# Mutating a minibinder against ribosomal RNA large subunit methyltransferase H

The target was bacterial ribosomal RNA large subunit methyltransferase H.

Target sequence: MIINIISIGKIKEPYIKDAVLEYKKRLGPYVKIKELELKAESFGADIKEKVKKIEGERLLKSLEKYNKENIFLLDENEKEYSSIGFSRLLESKDELVFVVAGSLGWSDDLRQSSFKKISLSKMTFPHELARLLLFEQIYRGVTIIKGKDYHY

Starting minibinder: GDPEVREVERAIRNLRDPEARRQGRAYLNEELANERDFIDDPDNSPEEKARFRRLNADVMKALAEALRAERDREERRLAQ

In silico complex, binder last:
Amino acid sequence: MIINIISIGKIKEPYIKDAVLEYKKRLGPYVKIKELELKAESFGADIKEKVKKIEGERLLKSLEKYNKENIFLLDENEKEYSSIGFSRLLESKDELVFVVAGSLGWSDDLRQSSFKKISLSKMTFPHELARLLLFEQIYRGVTIIKGKDYHY
Amino acid sequence: GDPEVREVERAIRNLRDPEARRQGRAYLNEELANERDFIDDPDNSPEEKARFRRLNADVMKALAEALRAERDREERRLAQ
Repeated sequence: MIINIISIGKIKEPYIKDAVLEYKKRLGPYVKIKELELKAESFGADIKEKVKKIEGERLLKSLEKYNKENIFLLDENEKEYSSIGFSRLLESKDELVFVVAGSLGWSDDLRQSSFKKISLSKMTFPHELARLLLFEQIYRGVTIIKGKDYHY
Repeated sequence: GDPEVREVERAIRNLRDPEARRQGRAYLNEELANERDFIDDPDNSPEEKARFRRLNADVMKALAEALRAERDREERRLAQ
């Protein structure tokens, strides 16, 4: 199983980096994780819509090589997947692509796209924390798939 | 218990929106249950349990930061 995670910006907080690395270590026997960090633009508030558009164009270009049916945008405004429901999603495909918006959110092009959107939590996470949440939910989903005492 | 869990509990209590509090509580409760299951599993070594507890402490820090950010958004909306 291959899981691609496409996000905007770098993780700066050391404790978040450490937690993500620990999840990647735990996932390593089961999943090949591929990460792509796209450049975040640093602009003033007056040009937020321009920044969103630039970031959105970068996301769309990076997504061109993947099967559209495997692409999921993380959006807390959507109905939340249960851990069991998410584990079924993970098990259903050989390759998945999860996209994490930048701090400014989705461009109009991405909001109006036909890509599927999912929520793993209704809580609004700051950008770096949303990536940590995604790794945690992937870990939980893989644990359910492997059946490590889940039903016993 | 843990200082990180207490920070999450405090951050939940400080939210104005009842739905935000419910969501924070649900997330916290699920995290605590998952940690308990891992720690109580005899197949996990003491070293593995210690690493998992450290990982969960970092998740709790992240959760507390997210909850505090939500409170700050609530306050900005009201200071309008």

All structures and binding outcomes here were computed, not measured.

## E31R/L55Q

The E31R/L55Q mutant ranked far worse than the starting design and could not be placed reliably on the target. Binder Glu31 had formed a salt bridge with target Arg140, while binder Leu55 lay against target Ala19, Glu22 and Tyr23. Reversing the charge or making that nonpolar contact polar could each have been responsible.

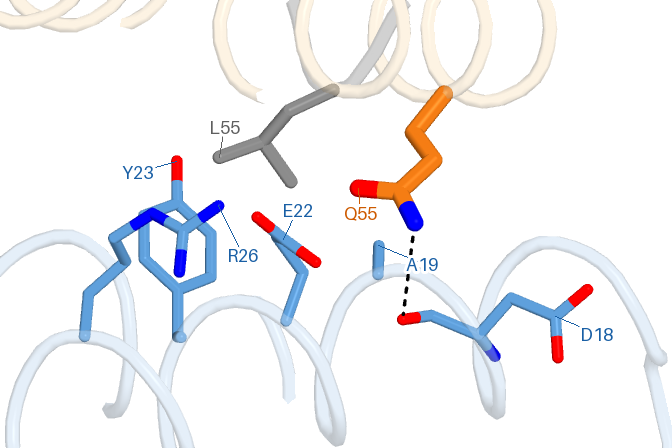
L55Q beside target Ala19, Glu22 and Tyr23, with the old side chain gray, the new one orange and target residues blue. Each close-up shows one of several predicted models, with close polar atoms joined by dashes; only those that persist from model to model count as bonds in the text.

## F38Y/V59F

F38Y/V59F was expected to hurt greatly, and its binding position was uncertain. Binder Phe38 had only grazed target Arg26 and Tyr139, whereas binder Val59 rested on target Tyr23. A ring may have been too bulky in place of the valine, though the added hydroxyl at 38 was not tested separately.

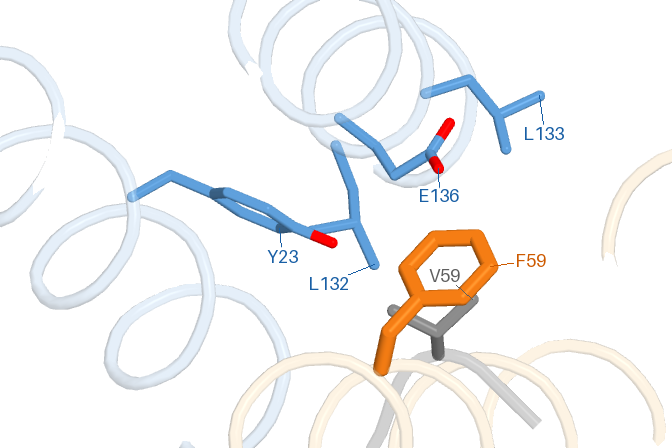
V59F with target Tyr23, Leu132, Leu133 and Glu136.

## E31A/L55E

Predicted affinity fell sharply with E31A/L55E, which yielded no dependable complex. Alanine could not keep the salt bridge to target Arg140, and glutamate at binder position 55 would put a negative charge near target Glu22. Both mutants with a polar residue at 55 had fared badly, but both also changed 31.

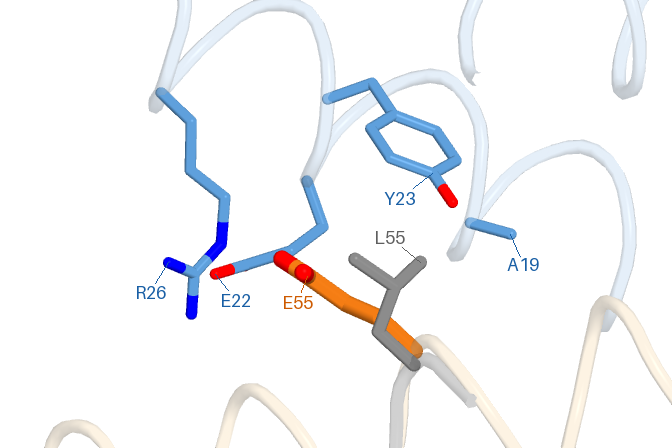
L55E laid onto the earlier pose, near target Ala19, Glu22 and Tyr23.

## F52W/V59A

The F52W/V59A mutant was expected to be a much weaker binder, with no trustworthy docking position. Binder Phe52 had leaned on target Arg26 and Tyr139. Tryptophan may have crowded that site, or alanine at 59 may have left a gap beside target Tyr23.

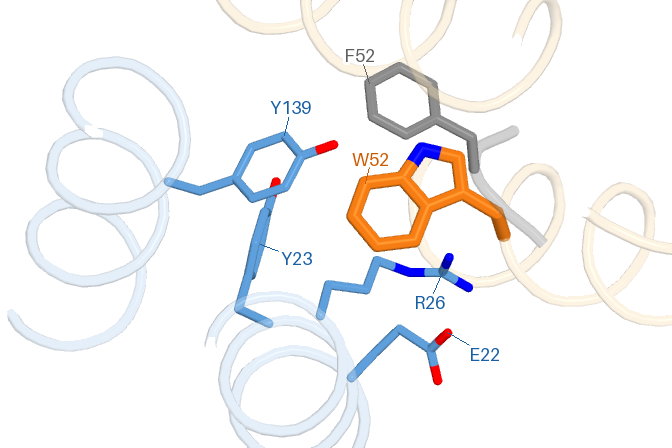
F52W among target Glu22, Tyr23, Arg26 and Tyr139.

## D58F/L63Y

D58F/L63Y was far inferior by the score, and its placement was unreliable. In the binder's third helix, Asp58 had touched target Tyr15 and Leu63 had touched target Met123. Both replacements were larger aromatic residues, which possibly kept the helix from seating.

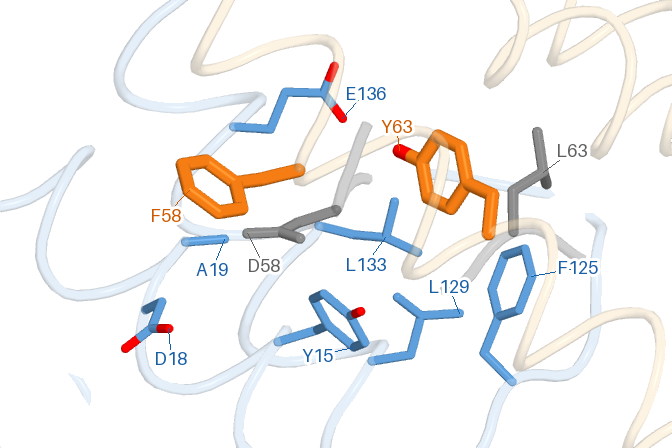
L63Y and D58F with target residues including Tyr15, Phe125 and Leu129.

## Y27R/L78A

Y27R/L78A ranked better and became the working design. Tyr27, in the binder's second helix, had contacted target Met123, Phe125 and Leu133 and hydrogen-bonded to Glu136. Arginine kept the Met123 contact and formed a salt bridge with Glu136, despite lying near the target's positive Arg140. Binder Asn34 and Val59 also picked up target Arg140 and Glu136, respectively. Position 78 had no lasting contact before or after, so the arginine was the likelier contributor, although it was not tested alone.

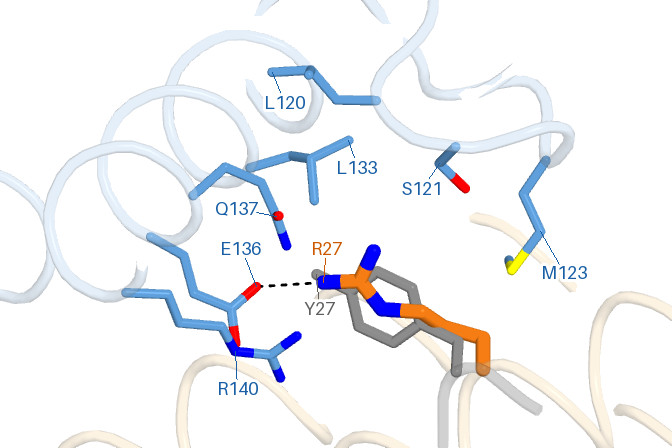
Y27R with target Met123, Leu133, Glu136 and Arg140.

## D58K/L63F

Adding D58K/L63F made predicted affinity fall steeply and left the binding mode unresolved. Binder Asp58 had sat against target Tyr15, and binder Leu63 against target Met123 and Phe125. A second poor result with a ring at 63 suggested limited room, but the charge reversal at 58 was another possible cause.

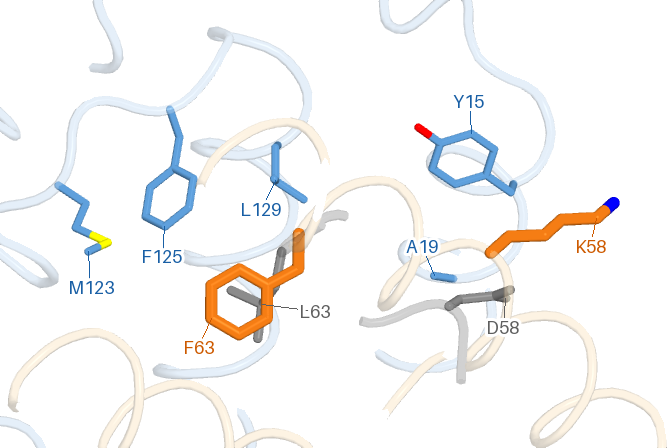
L63F and D58K near target Tyr15, Met123 and Phe125.

## R27Q/K61R

The R27Q/K61R mutant ranked far below the working design, without a credible pose. Neutral glutamine could not reproduce the salt bridge from binder Arg27 to target Glu136. Binder Lys61 had touched target Tyr15, and arginine there preserved the charge but changed the shape. Either mutation could have mattered.

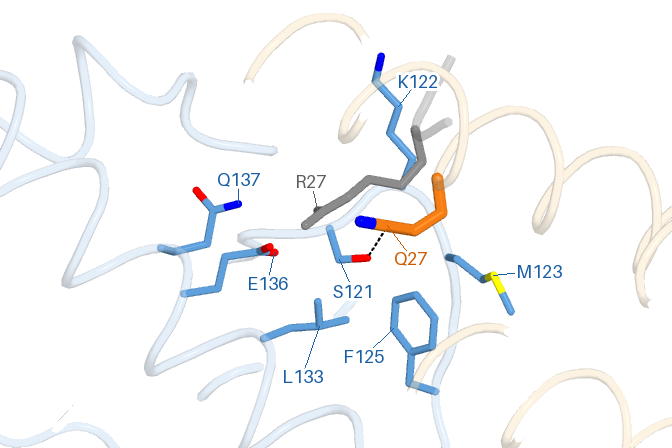
R27Q with target Met123, Phe125, Leu133 and Glu136.

## R27E/E65L

R27E/E65L was expected to hurt severely, and no convincing complex emerged. Glutamate at binder position 27 would probably repel target Glu136, the arginine's partner. Binder Glu65 had touched target Leu129 and hydrogen-bonded to target Tyr15, a bond that a leucine side chain cannot make.

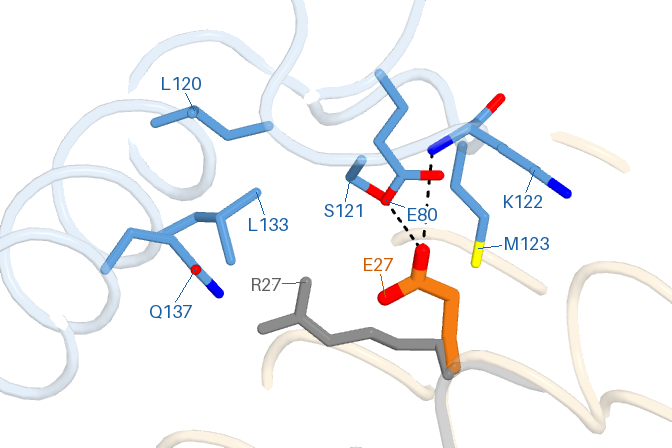
R27E near target Glu80, Met123, Leu133 and Gln137.

## E30I/E31M

Predicted affinity rose with E30I/E31M, making it the new working design. Both binder glutamates had formed salt bridges with target Arg140, but Glu31 also lay close to the like-charged target Glu136. Now Ile30 rested against Glu136, and Met31 only brushed it. Relief of that repulsion may have helped, and the two salt bridges were evidently dispensable here.

The binder also shifted. Its Gln23 gained a hydrogen bond to the backbone of target Lys122, and its Ala33 backbone gained one to target Arg140, while its Arg27 left target Met123.

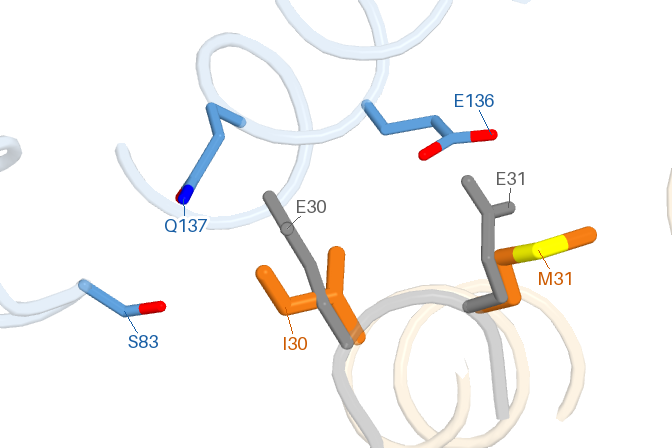
E30I and E31M near target Ser83, Glu136 and Gln137, with the old binder laid onto the new pose.

## A33D/L55V

A33D/L55V ranked about level with the working design and was not kept. Binder Asp33 still touched target Arg140, but lacked alanine's backbone hydrogen bond and formed no salt bridge. At binder position 55, valine exchanged leucine's contact with target Tyr15 for Ala19 while retaining Asp18. A smaller nonpolar residue thus seemed tolerable there.

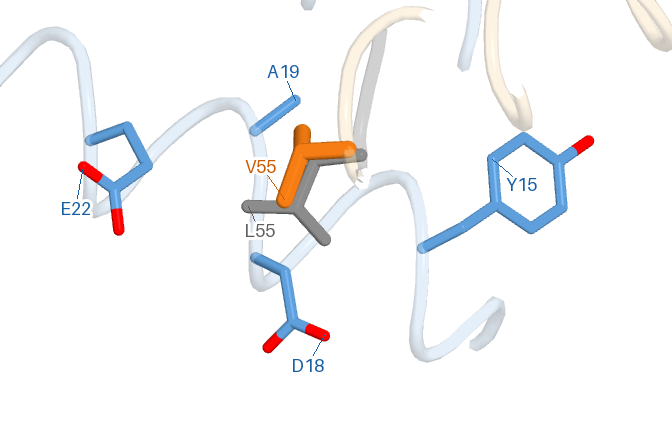
L55V beside target Tyr15, Asp18, Ala19 and Glu22.

## D37Y/E48F

By the score, D37Y/E48F was far inferior. Binder Asp37 had formed a salt bridge with target Arg140, and binder Glu48 another with target Lys25. The new Tyr37 lay against target Tyr139 and Thr143, and Phe48 against target Glu22. Binder Arg51 also lost its salt bridge to target Asp18. Aromatic contacts apparently could not replace these charge pairs.

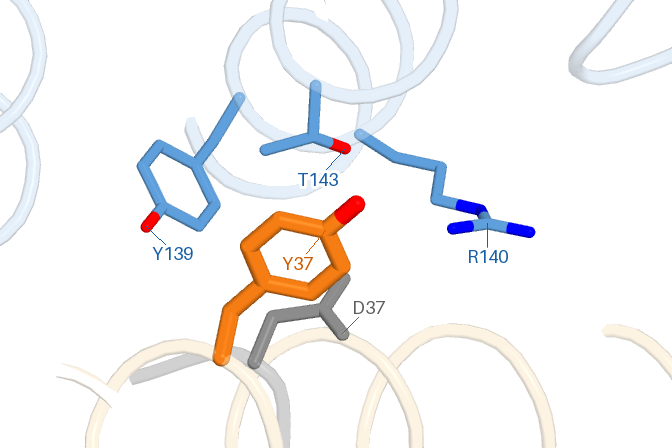
D37Y with target Tyr139, Arg140 and Thr143.

## A20G/R27Y

With A20G/R27Y, predicted affinity was essentially unchanged, so the working design stayed. Binder residue 20 scarcely reached target Met123 in either form. Tyr27 gave up the salt bridge to target Glu136 but kept arginine's contacts with target Phe125 and Leu133 and added Ser121. In this background, a large polar aromatic seemed able to stand in for the positive charge.

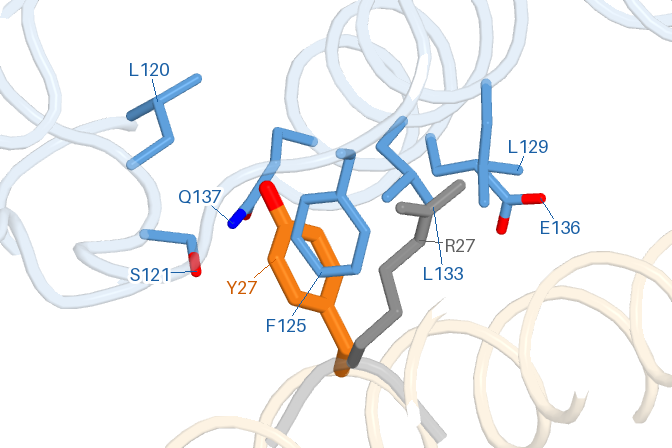
R27Y among target Ser121, Phe125, Leu133 and Glu136.

## R27I/N34I

The R27I/N34I mutant was expected to be a weaker binder. The shorter Ile27 kept target Phe125 but lost Leu133 and the Glu136 salt bridge. Binder Asn34 had hydrogen-bonded to target Tyr23 and the backbone of Glu136, whereas isoleucine merely touched them. Binder Asp37 and Arg51 also lost salt bridges. A few new contacts elsewhere apparently did not offset these polar losses.

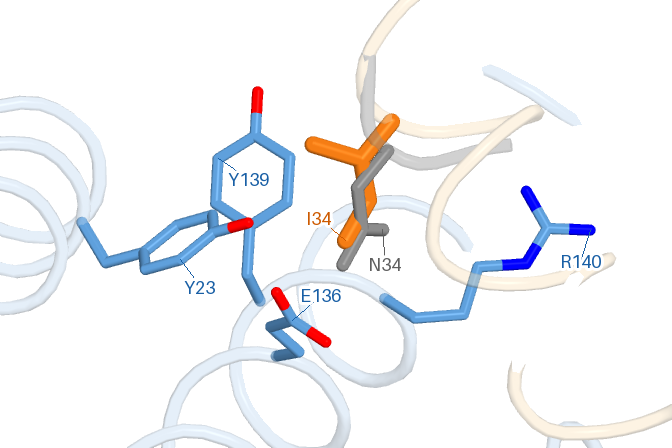
N34I with target Tyr23, Glu136, Tyr139 and Arg140.

## A20L/A26E

A20L/A26E was superior by the score and became the working design. Binder Leu20, like alanine, hardly reached target Met123. Binder Ala26 had lacked a steady partner, but the longer, polar glutamate hydrogen-bonded to target Ser83. Binder Ile30 and Glu70 gained contacts with target Arg140 and Met123, respectively, and binder Arg73 bonded to the backbone of target Thr124. Together these may have outweighed the loss of the bonds from binder Ala33 and Asp37 to Arg140.

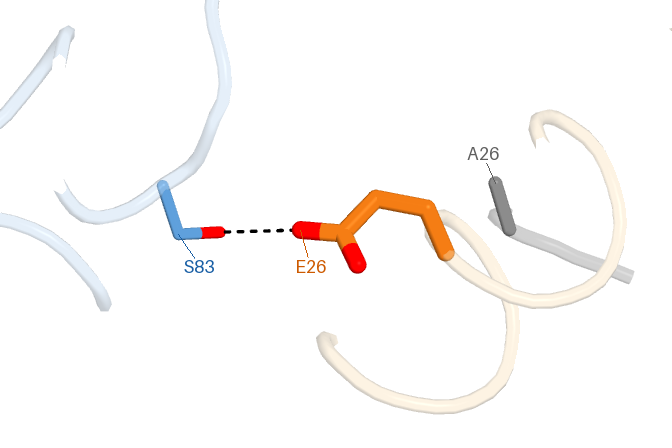
A26E beside target Ser83.

## N14D/F52L

N14D/F52L was expected to hurt badly and gave no reliable pose, so it was dropped. Asn14, in the binder's first helix, had no persistent target contact, while binder Phe52 lay on target Glu22 and Tyr23. Leucine may have fitted that surface less well than a flat ring, though an indirect effect of Asp14 remained possible.

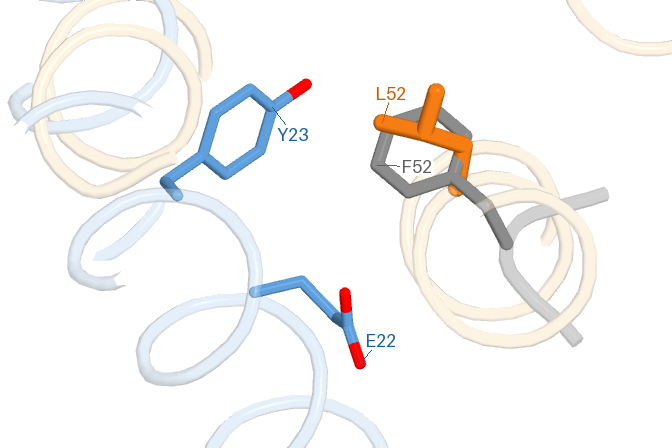
F52L laid onto the earlier pose, beside target Glu22 and Tyr23.

## The resulting design

The best design carried A20L/A26E/Y27R/E30I/E31M/L78A. It ranked far better than the start, and its interface was predicted with confidence.

Final sequence: GDPEVREVERAIRNLRDPELRRQGRERLNIMLANERDFIDDPDNSPEEKARFRRLNADVMKALAEALRAERDREERRAAQ

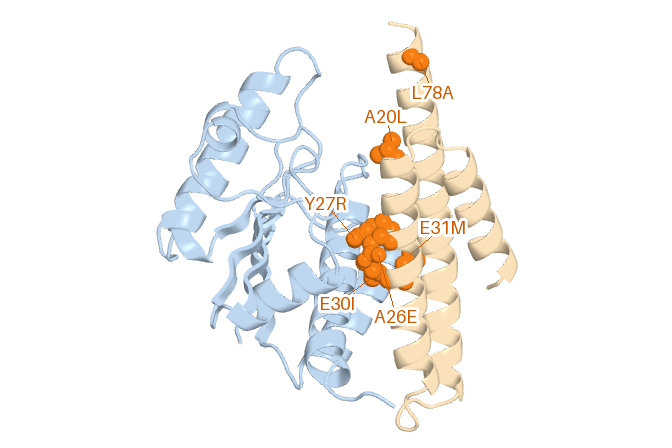
The final complex, with the target pale blue, the binder pale orange and side chains that differ from the start as orange spheres.

## What this target wants

The predictions favored a binder that met the target with its second and third helices. Since mutations came in pairs, each single-position preference remained an inference.

On the second helix, position 27 suited a large side chain able to hydrogen-bond, either arginine or tyrosine. In the final model, Arg27 bonded to target Gln137 and the Leu120 backbone. Nonpolar Ile30 and Met31 were favored over two glutamates near target Glu136. Polar residues suited specific partners: binder Gln23 with target Ser121 and Lys122, Glu26 with target Ser83, and Asn34 with target Tyr23 and the Glu136 backbone.

On the third helix, the predictions favored keeping Phe52 against target Glu22 and Tyr23, with moderately sized nonpolar residues at 55, 59 and 63 facing target Tyr15, Leu132 and Phe125. Binder Glu48 and Arg51 supplied complementary charges for target Lys25 and Glu22.

The mutations to avoid were those found in poorly ranked mutants: rings at binder positions 37, 48, 59 or 63, polar residues at 55, glutamine, glutamate or isoleucine at 27, isoleucine at 34, and either a larger or a smaller residue in place of Phe52 or Val59.